The site considered here, on the bacterial molybdopterin-guanine dinucleotide biosynthesis protein A, mixes acidic side chains with exposed hydrophobic ones, mostly on loops. This poses a chemical problem: covering nonpolar surface is favorable, but stripping water from a neighboring carboxylate is costly unless it gains a new partner.

The target sequence is: MFPRITKVRHIEKYRLELTFTNGEKAELDFRNRIVGRGGVFAPLEDVEFFKQVKVDHEIGTLVWPNEVDFCPDVLYGEATGKPLTVPEMATEGIE

The starting binder is an antibody Fv: VH: EVQLVQSGAEVKKPGSSVKVSCKASGGTFREYPISWVRQAPGQGLEWMGGIIPIYGMTNYAQKFQGRVTITADESTSTAYMELSSLRSEDTAVYYCARGPPGLYPVRPGIISWGQGTLVTVSS VL: NFMLTQPHSVSESPGKTVTISCTRSSGKIGPSFVYWYQQRPGSAPTTVIYRNDERPSGVPDRFSGSIDSSSNSASLTISGLKTEDEADYYCQSLDTSLDTWVFGGGTKLTVL

Residues are numbered sequentially along each chain, not by an antibody convention. All structures and binding effects are computed predictions, and experiments might tell a different story. Each mutant is built on, and compared with, the best design so far, called the incumbent.

## Heavy-chain position 103

Heavy-chain L103N, in CDR-H3, is predicted to weaken binding. Leu103 lies against target Phe41 and Phe70, while its backbone hydrogen-bonds to target Asp69. The mutant cannot be placed reliably on the target, so its contacts are unknown. Asparagine is similar in size but polar, and probably a poor partner for the aromatic rings.

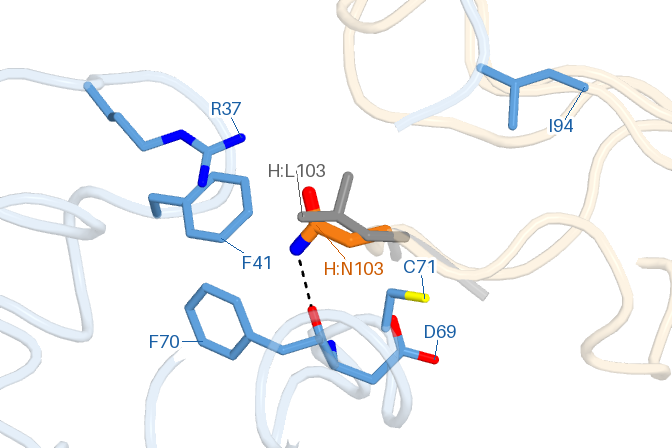
Heavy-chain L103N, with the old side chain in gray, the new one in orange, and target residues including Phe41, Asp69 and Phe70 in blue. The close-ups each come from a single predicted structure, whose polar contacts are dashed; the discussion ignores those that don't recur across predictions.

## Heavy-chain 107 and light-chain 32

Predicted affinity falls with heavy-chain R107L/light-chain S32Q. Heavy-chain Arg107 forms salt bridges with target Glu67 and Asp69, hydrogen-bonds to the Glu67 backbone, and rests on target Ile59 and Val63. Light-chain Ser32 only grazes target Glu58. No dependable complex emerges for the mutant. Losing the positive charge is the likelier cause, although the substitutions are not tested separately.

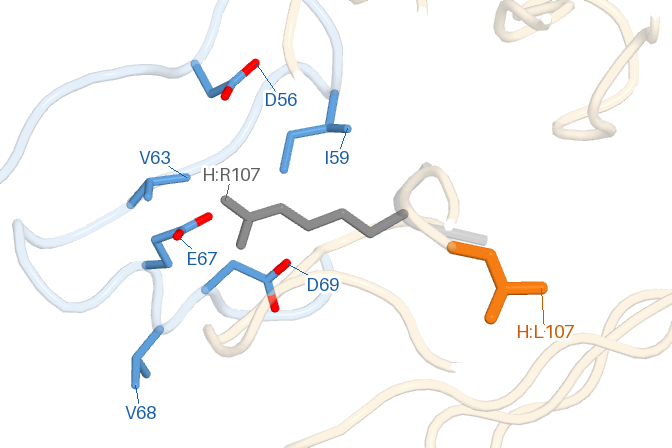
Heavy-chain R107L, overlaid on the incumbent's pose, with target Ile59, Val63, Glu67 and Asp69.

## Heavy-chain position 101

Heavy-chain P101R is predicted to be damaging. Pro101 of CDR-H3 sits against target Val40 and Val68; where arginine would sit remains uncertain. Proline offers compact nonpolar surface and restrains the backbone, and a long, charged side chain plausibly sacrifices both benefits.

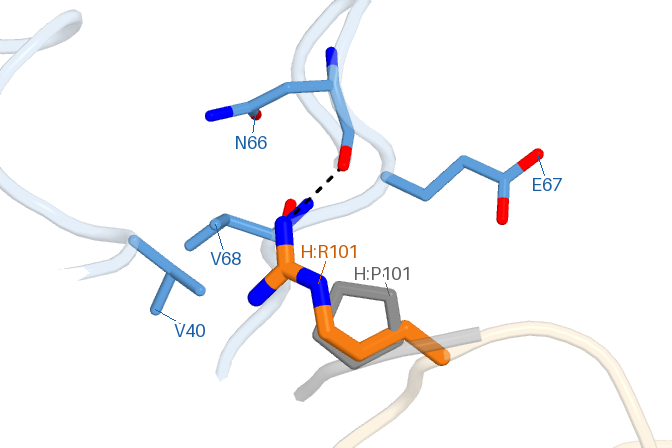
Heavy-chain P101R beside target Val40, Asn66, Glu67 and Val68.

## Heavy-chain 32 and light-chain 31

Heavy-chain Y32I/light-chain P31N is expected to reduce affinity. Tyr32 of CDR-H1 contacts target Val40, while Pro31 of CDR-L1 skims target His57 and Glu58. The mutant's binding mode is unresolved. Lost aromatic packing or a looser light-chain loop could each contribute.

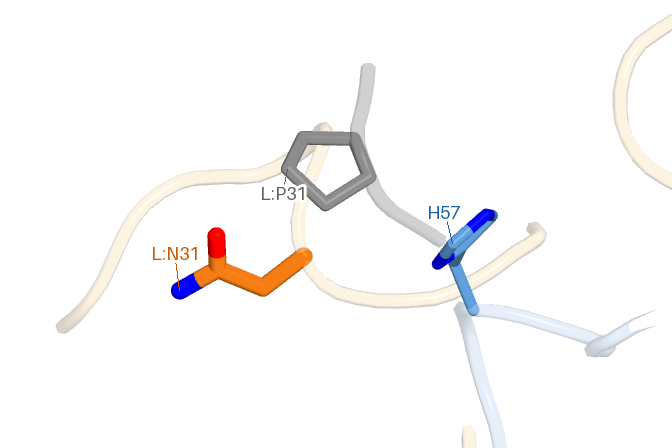
Light-chain P31N near target His57.

## Light-chain position 32

Light-chain S32K is predicted to be tolerated. Serine makes only marginal contact with target Glu58, whereas lysine lies against it, though without a modelled salt bridge. Opposite charges near solvent often gain little by approaching, which may apply here. The substitution is not kept.

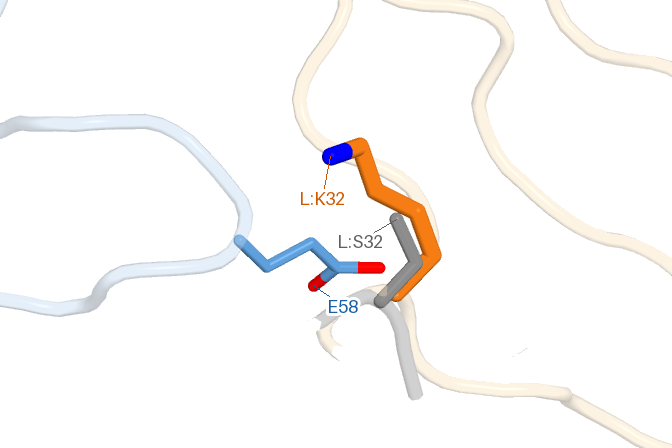
Light-chain S32K beside target Glu58.

## Heavy-chain position 108

With heavy-chain P108A, predicted affinity falls. Pro108 of CDR-H3 leans on target Glu58, and the alanine mutant gives no trustworthy arrangement to compare. Removing the ring may cost that contact and also loosen the backbone next to heavy-chain Arg107.

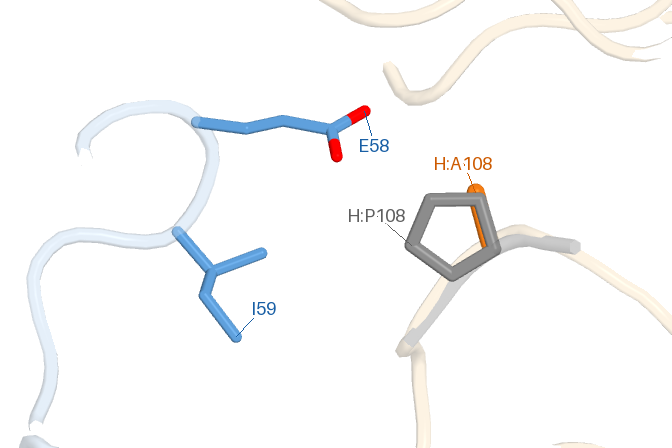
Heavy-chain P108A with target Glu58 and Ile59.

## Heavy-chain position 54

Heavy-chain I54Y, in CDR-H2, leaves predicted affinity about the same. Isoleucine just reaches target Arg37, and the larger tyrosine settles against it. Aromatic rings can pair well with arginine, but added contact need not bring a net gain. The incumbent keeps isoleucine.

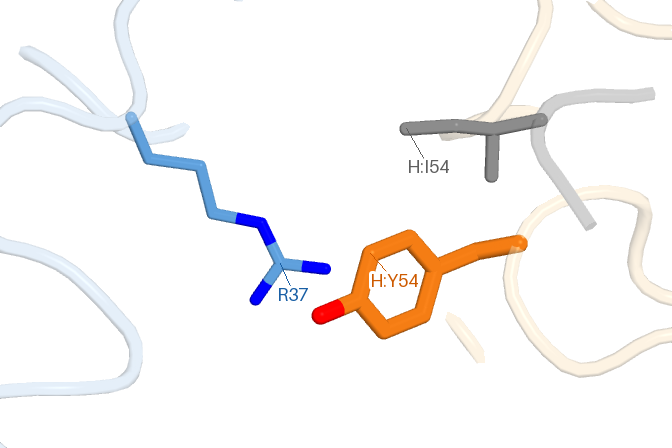
Heavy-chain I54Y next to target Arg37.

## Heavy-chain 102 and light-chain 31

Heavy-chain G102K/light-chain P31L is predicted to weaken binding. Heavy-chain Gly102 lightly touches target Asp69, and light-chain Pro31 lies at the edge of target His57 and Glu58. The new contacts cannot be assigned. Lysine might seem suited to an acidic neighbor, but CDR-H3 may need glycine's small size or backbone freedom. The lost proline could equally be responsible.

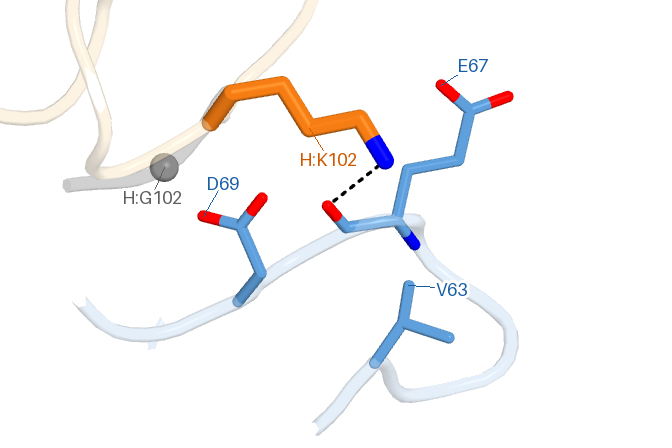
Heavy-chain G102K with target Val63, Glu67 and Asp69.

## Light-chain position 31

Light-chain P31Y alone is predicted to be damaging. Proline's faint contacts with target His57 and Glu58 hardly explain this, and the mutant has no well-defined placement. Every mutant replacing this proline fares worse, and here the effect is isolated. One reasonable inference is that it shapes CDR-L1, where light-chain Phe33 and Tyr35 hydrogen-bond to target Glu58.

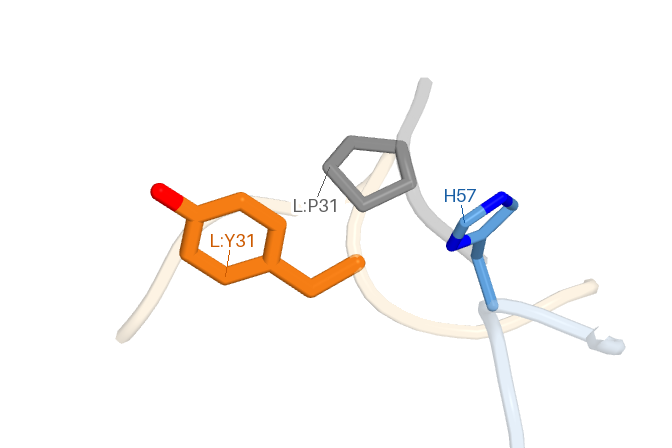
Light-chain P31Y near target His57.

## Heavy-chain position 55

Heavy-chain Y55F, in CDR-H2, is predicted to strengthen binding. Tyrosine brushes target Ile94, whereas phenylalanine brushes target Arg37. Dropping the hydroxyl makes the ring less polar, but such slight contacts do not explain the gain. This mutant becomes the incumbent.

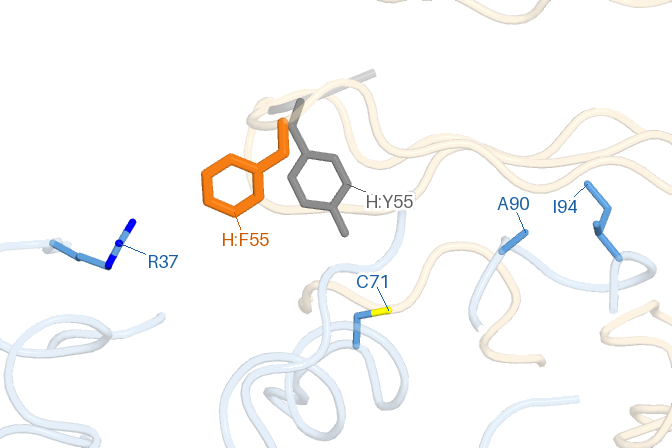
Heavy-chain Y55F with target Arg37, Cys71, Ala90 and Ile94.

## Heavy-chain 31 and light-chain 96

Predicted affinity rises sharply with heavy-chain E31D/light-chain T96N. In CDR-H1, Glu31 lies against target Val40 and Phe41; the shorter Asp31 keeps the Val40 contact and adds a hydrogen bond to its backbone. In CDR-L3, Thr96 scarcely meets target Glu58, whereas Asn96 hydrogen-bonds to target Arg4.

Short polar side chains give up little freedom when they form hydrogen bonds, which may help at both positions. Neither substitution can be credited alone, and both pass into the new incumbent.

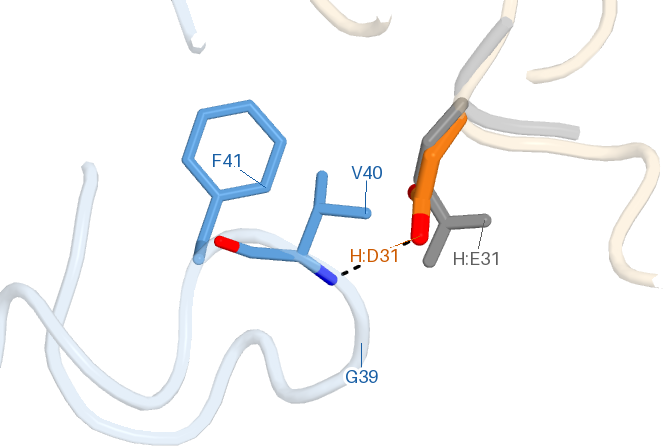
Heavy-chain E31D beside target Gly39, Val40 and Phe41.

## Heavy-chain position 55 again

The reversion, heavy-chain F55Y, is predicted to be roughly neutral. In the current incumbent, Phe55 contacts target Arg37 and Met89. Tyrosine keeps the Arg37 contact and adds a hydrogen bond to it, but leaves Met89. Elsewhere, heavy-chain Gln65 gains contact with target Glu92, and heavy-chain Met57 loses target Cys71.

These exchanges may cancel, and phenylalanine's earlier advantage seems to depend on the surrounding sequence. Phe55 stays.

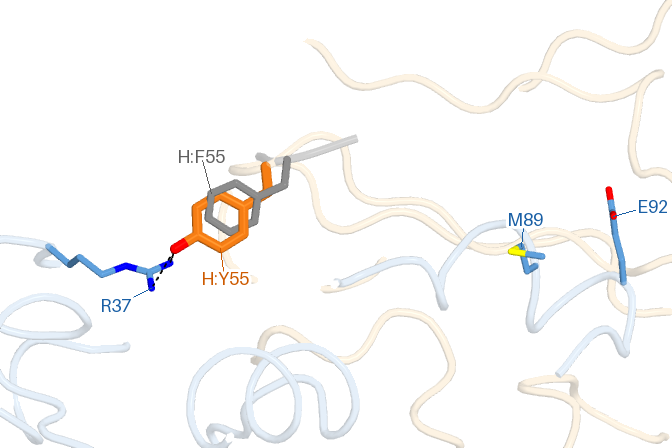
Heavy-chain F55Y with target Arg37, Met89 and Glu92.

## Heavy-chain positions 31 and 57

Heavy-chain D31N/M57T is expected to reduce affinity greatly. Asp31 hydrogen-bonds to the backbone of target Val40, and Met57 reaches target Cys71; the mutant yields no reliable geometry. A neutral amide generally accepts hydrogen bonds less strongly than a carboxylate, and threonine lacks methionine's nonpolar reach. Either loss, or both, could matter.

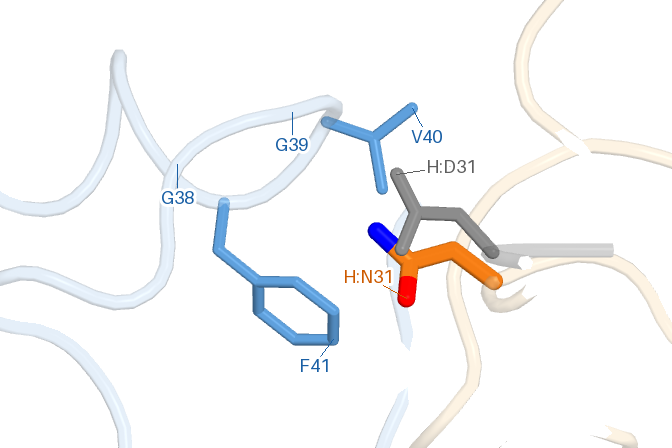
Heavy-chain D31N, overlaid on the incumbent's pose, with target Gly38, Gly39, Val40 and Phe41.

## Heavy-chain positions 31 and 107

Heavy-chain D31K/R107P is predicted to be severely damaging. Its structure is too uncertain to read, so the argument rests on the old contacts. Lysine cannot replace Asp31 as an acceptor for the backbone of target Val40. Proline cannot reproduce the salt bridges from Arg107 to target Glu67 and Asp69, and may distort CDR-H3. Each substitution's share of the loss is unknown.

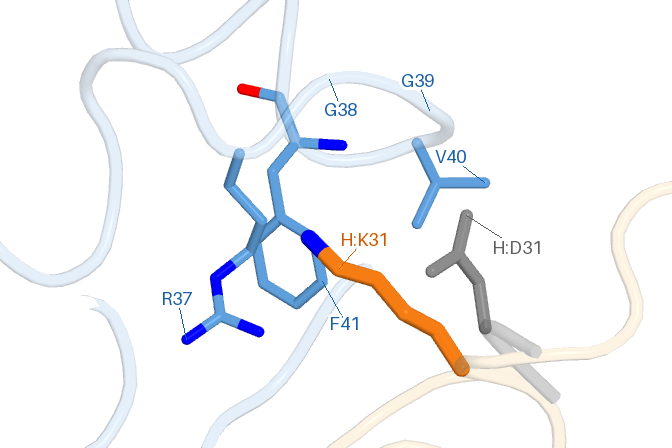
Heavy-chain D31K, overlaid on the incumbent's pose, with target Arg37 through Phe41.

## Heavy-chain position 52

Heavy-chain I52S, in CDR-H2, is predicted to be advantageous. Neither isoleucine nor serine makes persistent contact with the target. However, heavy-chain Ile54 now rests on target Arg37, and heavy-chain Pro101 gains contact with target Glu67. The effect is probably indirect, with the smaller residue letting neighboring loops settle. Ser52 is carried forward in the new incumbent.

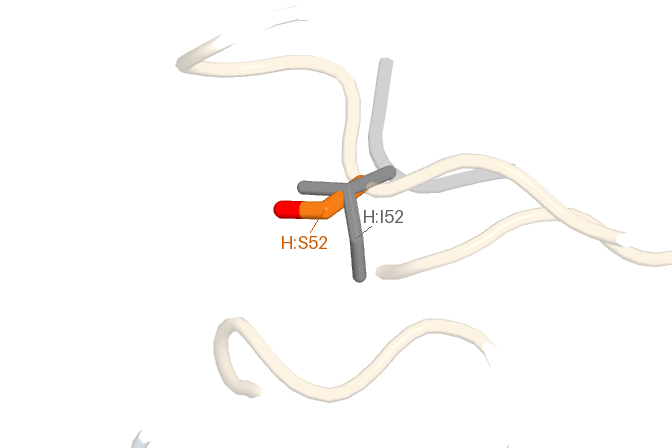
Heavy-chain I52S, with no target residue near enough to be drawn.

## Heavy-chain position 103 again

Predicted affinity falls steeply with heavy-chain L103F. Like leucine, phenylalanine contacts target Phe41 and Phe70. Some backbone hydrogen bonding to target Asp69 persists, but the bond joining main chain to main chain is lost. The bulkier ring may push the loop out of alignment. Together with L103N, this suggests a need for both hydrophobicity and a leucine-like shape.

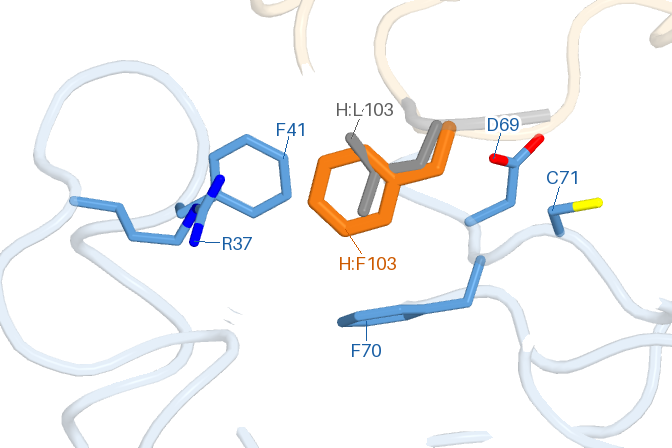
Heavy-chain L103F with target Phe41, Asp69 and Phe70.

## Heavy-chain position 104

Heavy-chain Y104D is predicted to weaken binding drastically. Tyr104 of CDR-H3 covers target Ile59, Cys71 and Pro72, and its backbone hydrogen-bonds to target Asp69. No convincing bound arrangement is found for the mutant. Aspartate probably fails twice over, removing a broad packing surface and bringing negative charge near Asp69.

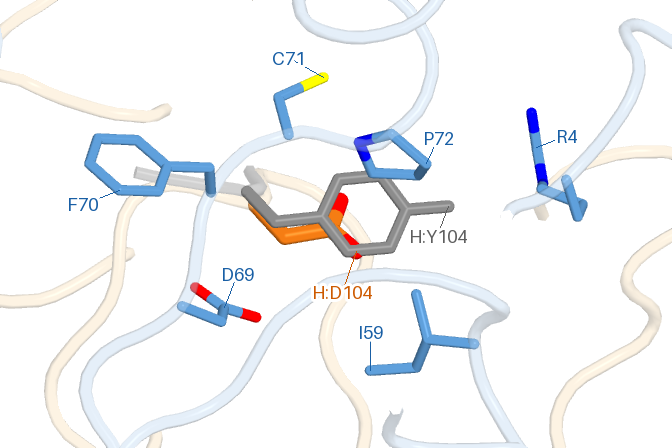
Heavy-chain Y104D with target Ile59, Asp69, Cys71 and Pro72.

## What this target wants from a binder

The best design of the series carries heavy-chain E31D/I52S/Y55F and light-chain T96N. It is predicted to bind far more strongly than the start, and its interface is modelled with confidence.

Its sequence is: VH: EVQLVQSGAEVKKPGSSVKVSCKASGGTFRDYPISWVRQAPGQGLEWMGGISPIFGMTNYAQKFQGRVTITADESTSTAYMELSSLRSEDTAVYYCARGPPGLYPVRPGIISWGQGTLVTVSS VL: NFMLTQPHSVSESPGKTVTISCTRSSGKIGPSFVYWYQQRPGSAPTTVIYRNDERPSGVPDRFSGSIDSSSNSASLTISGLKTEDEADYYCQSLDNSLDTWVFGGGTKLTVL

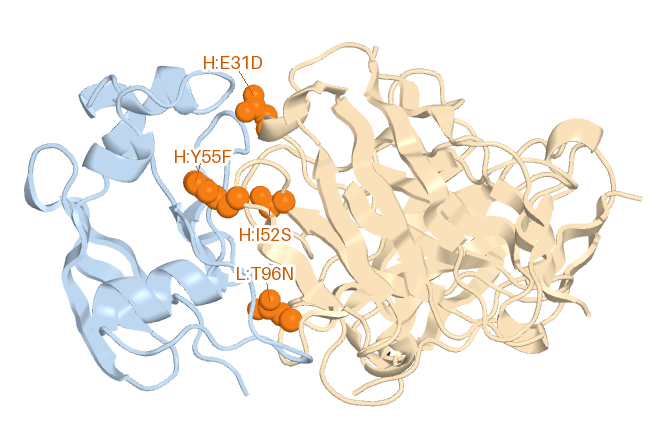
The whole final complex, with the target in pale blue, the binder in pale orange, and side chains that differ from the start as orange spheres.

The predictions favor an interface centered on heavy-chain CDR-H3. Compact Pro101 meets target Val40 and Val68, aliphatic Leu103 fits target Phe41 and Phe70, and aromatic Tyr104 covers target Ile59, Cys71 and Pro72. Target Asp69 is met by the loop's backbone and by the positive charge of heavy-chain Arg107, although that arginine is only replaced in double mutants.

Around this core, the favored design has short polar side chains, supported as a pair: heavy-chain Asp31 at the backbone of target Val40, and light-chain Asn96 at target Arg4. In heavy-chain CDR-H2, small Ser52 is preferred to isoleucine, while position 54 accepts isoleucine or tyrosine and position 55 can accept phenylalanine or tyrosine, depending on context. Light-chain Arg51 pairs with target Asp56 and Glu58, and light-chain Asp99 with target Arg4, though it also lies near the like charge of target Asp73. No mutant tests those salt bridges.

The predictions argue against a polar or bulkier residue at heavy-chain 103, an acid at heavy-chain 104, and replacing the prolines at heavy-chain 101 and 108 or light-chain 31. They also give no support to adding positive charge simply because the site is acidic. They favor charges with a specific partner, and nonpolar side chains that fit without disturbing backbone hydrogen bonds.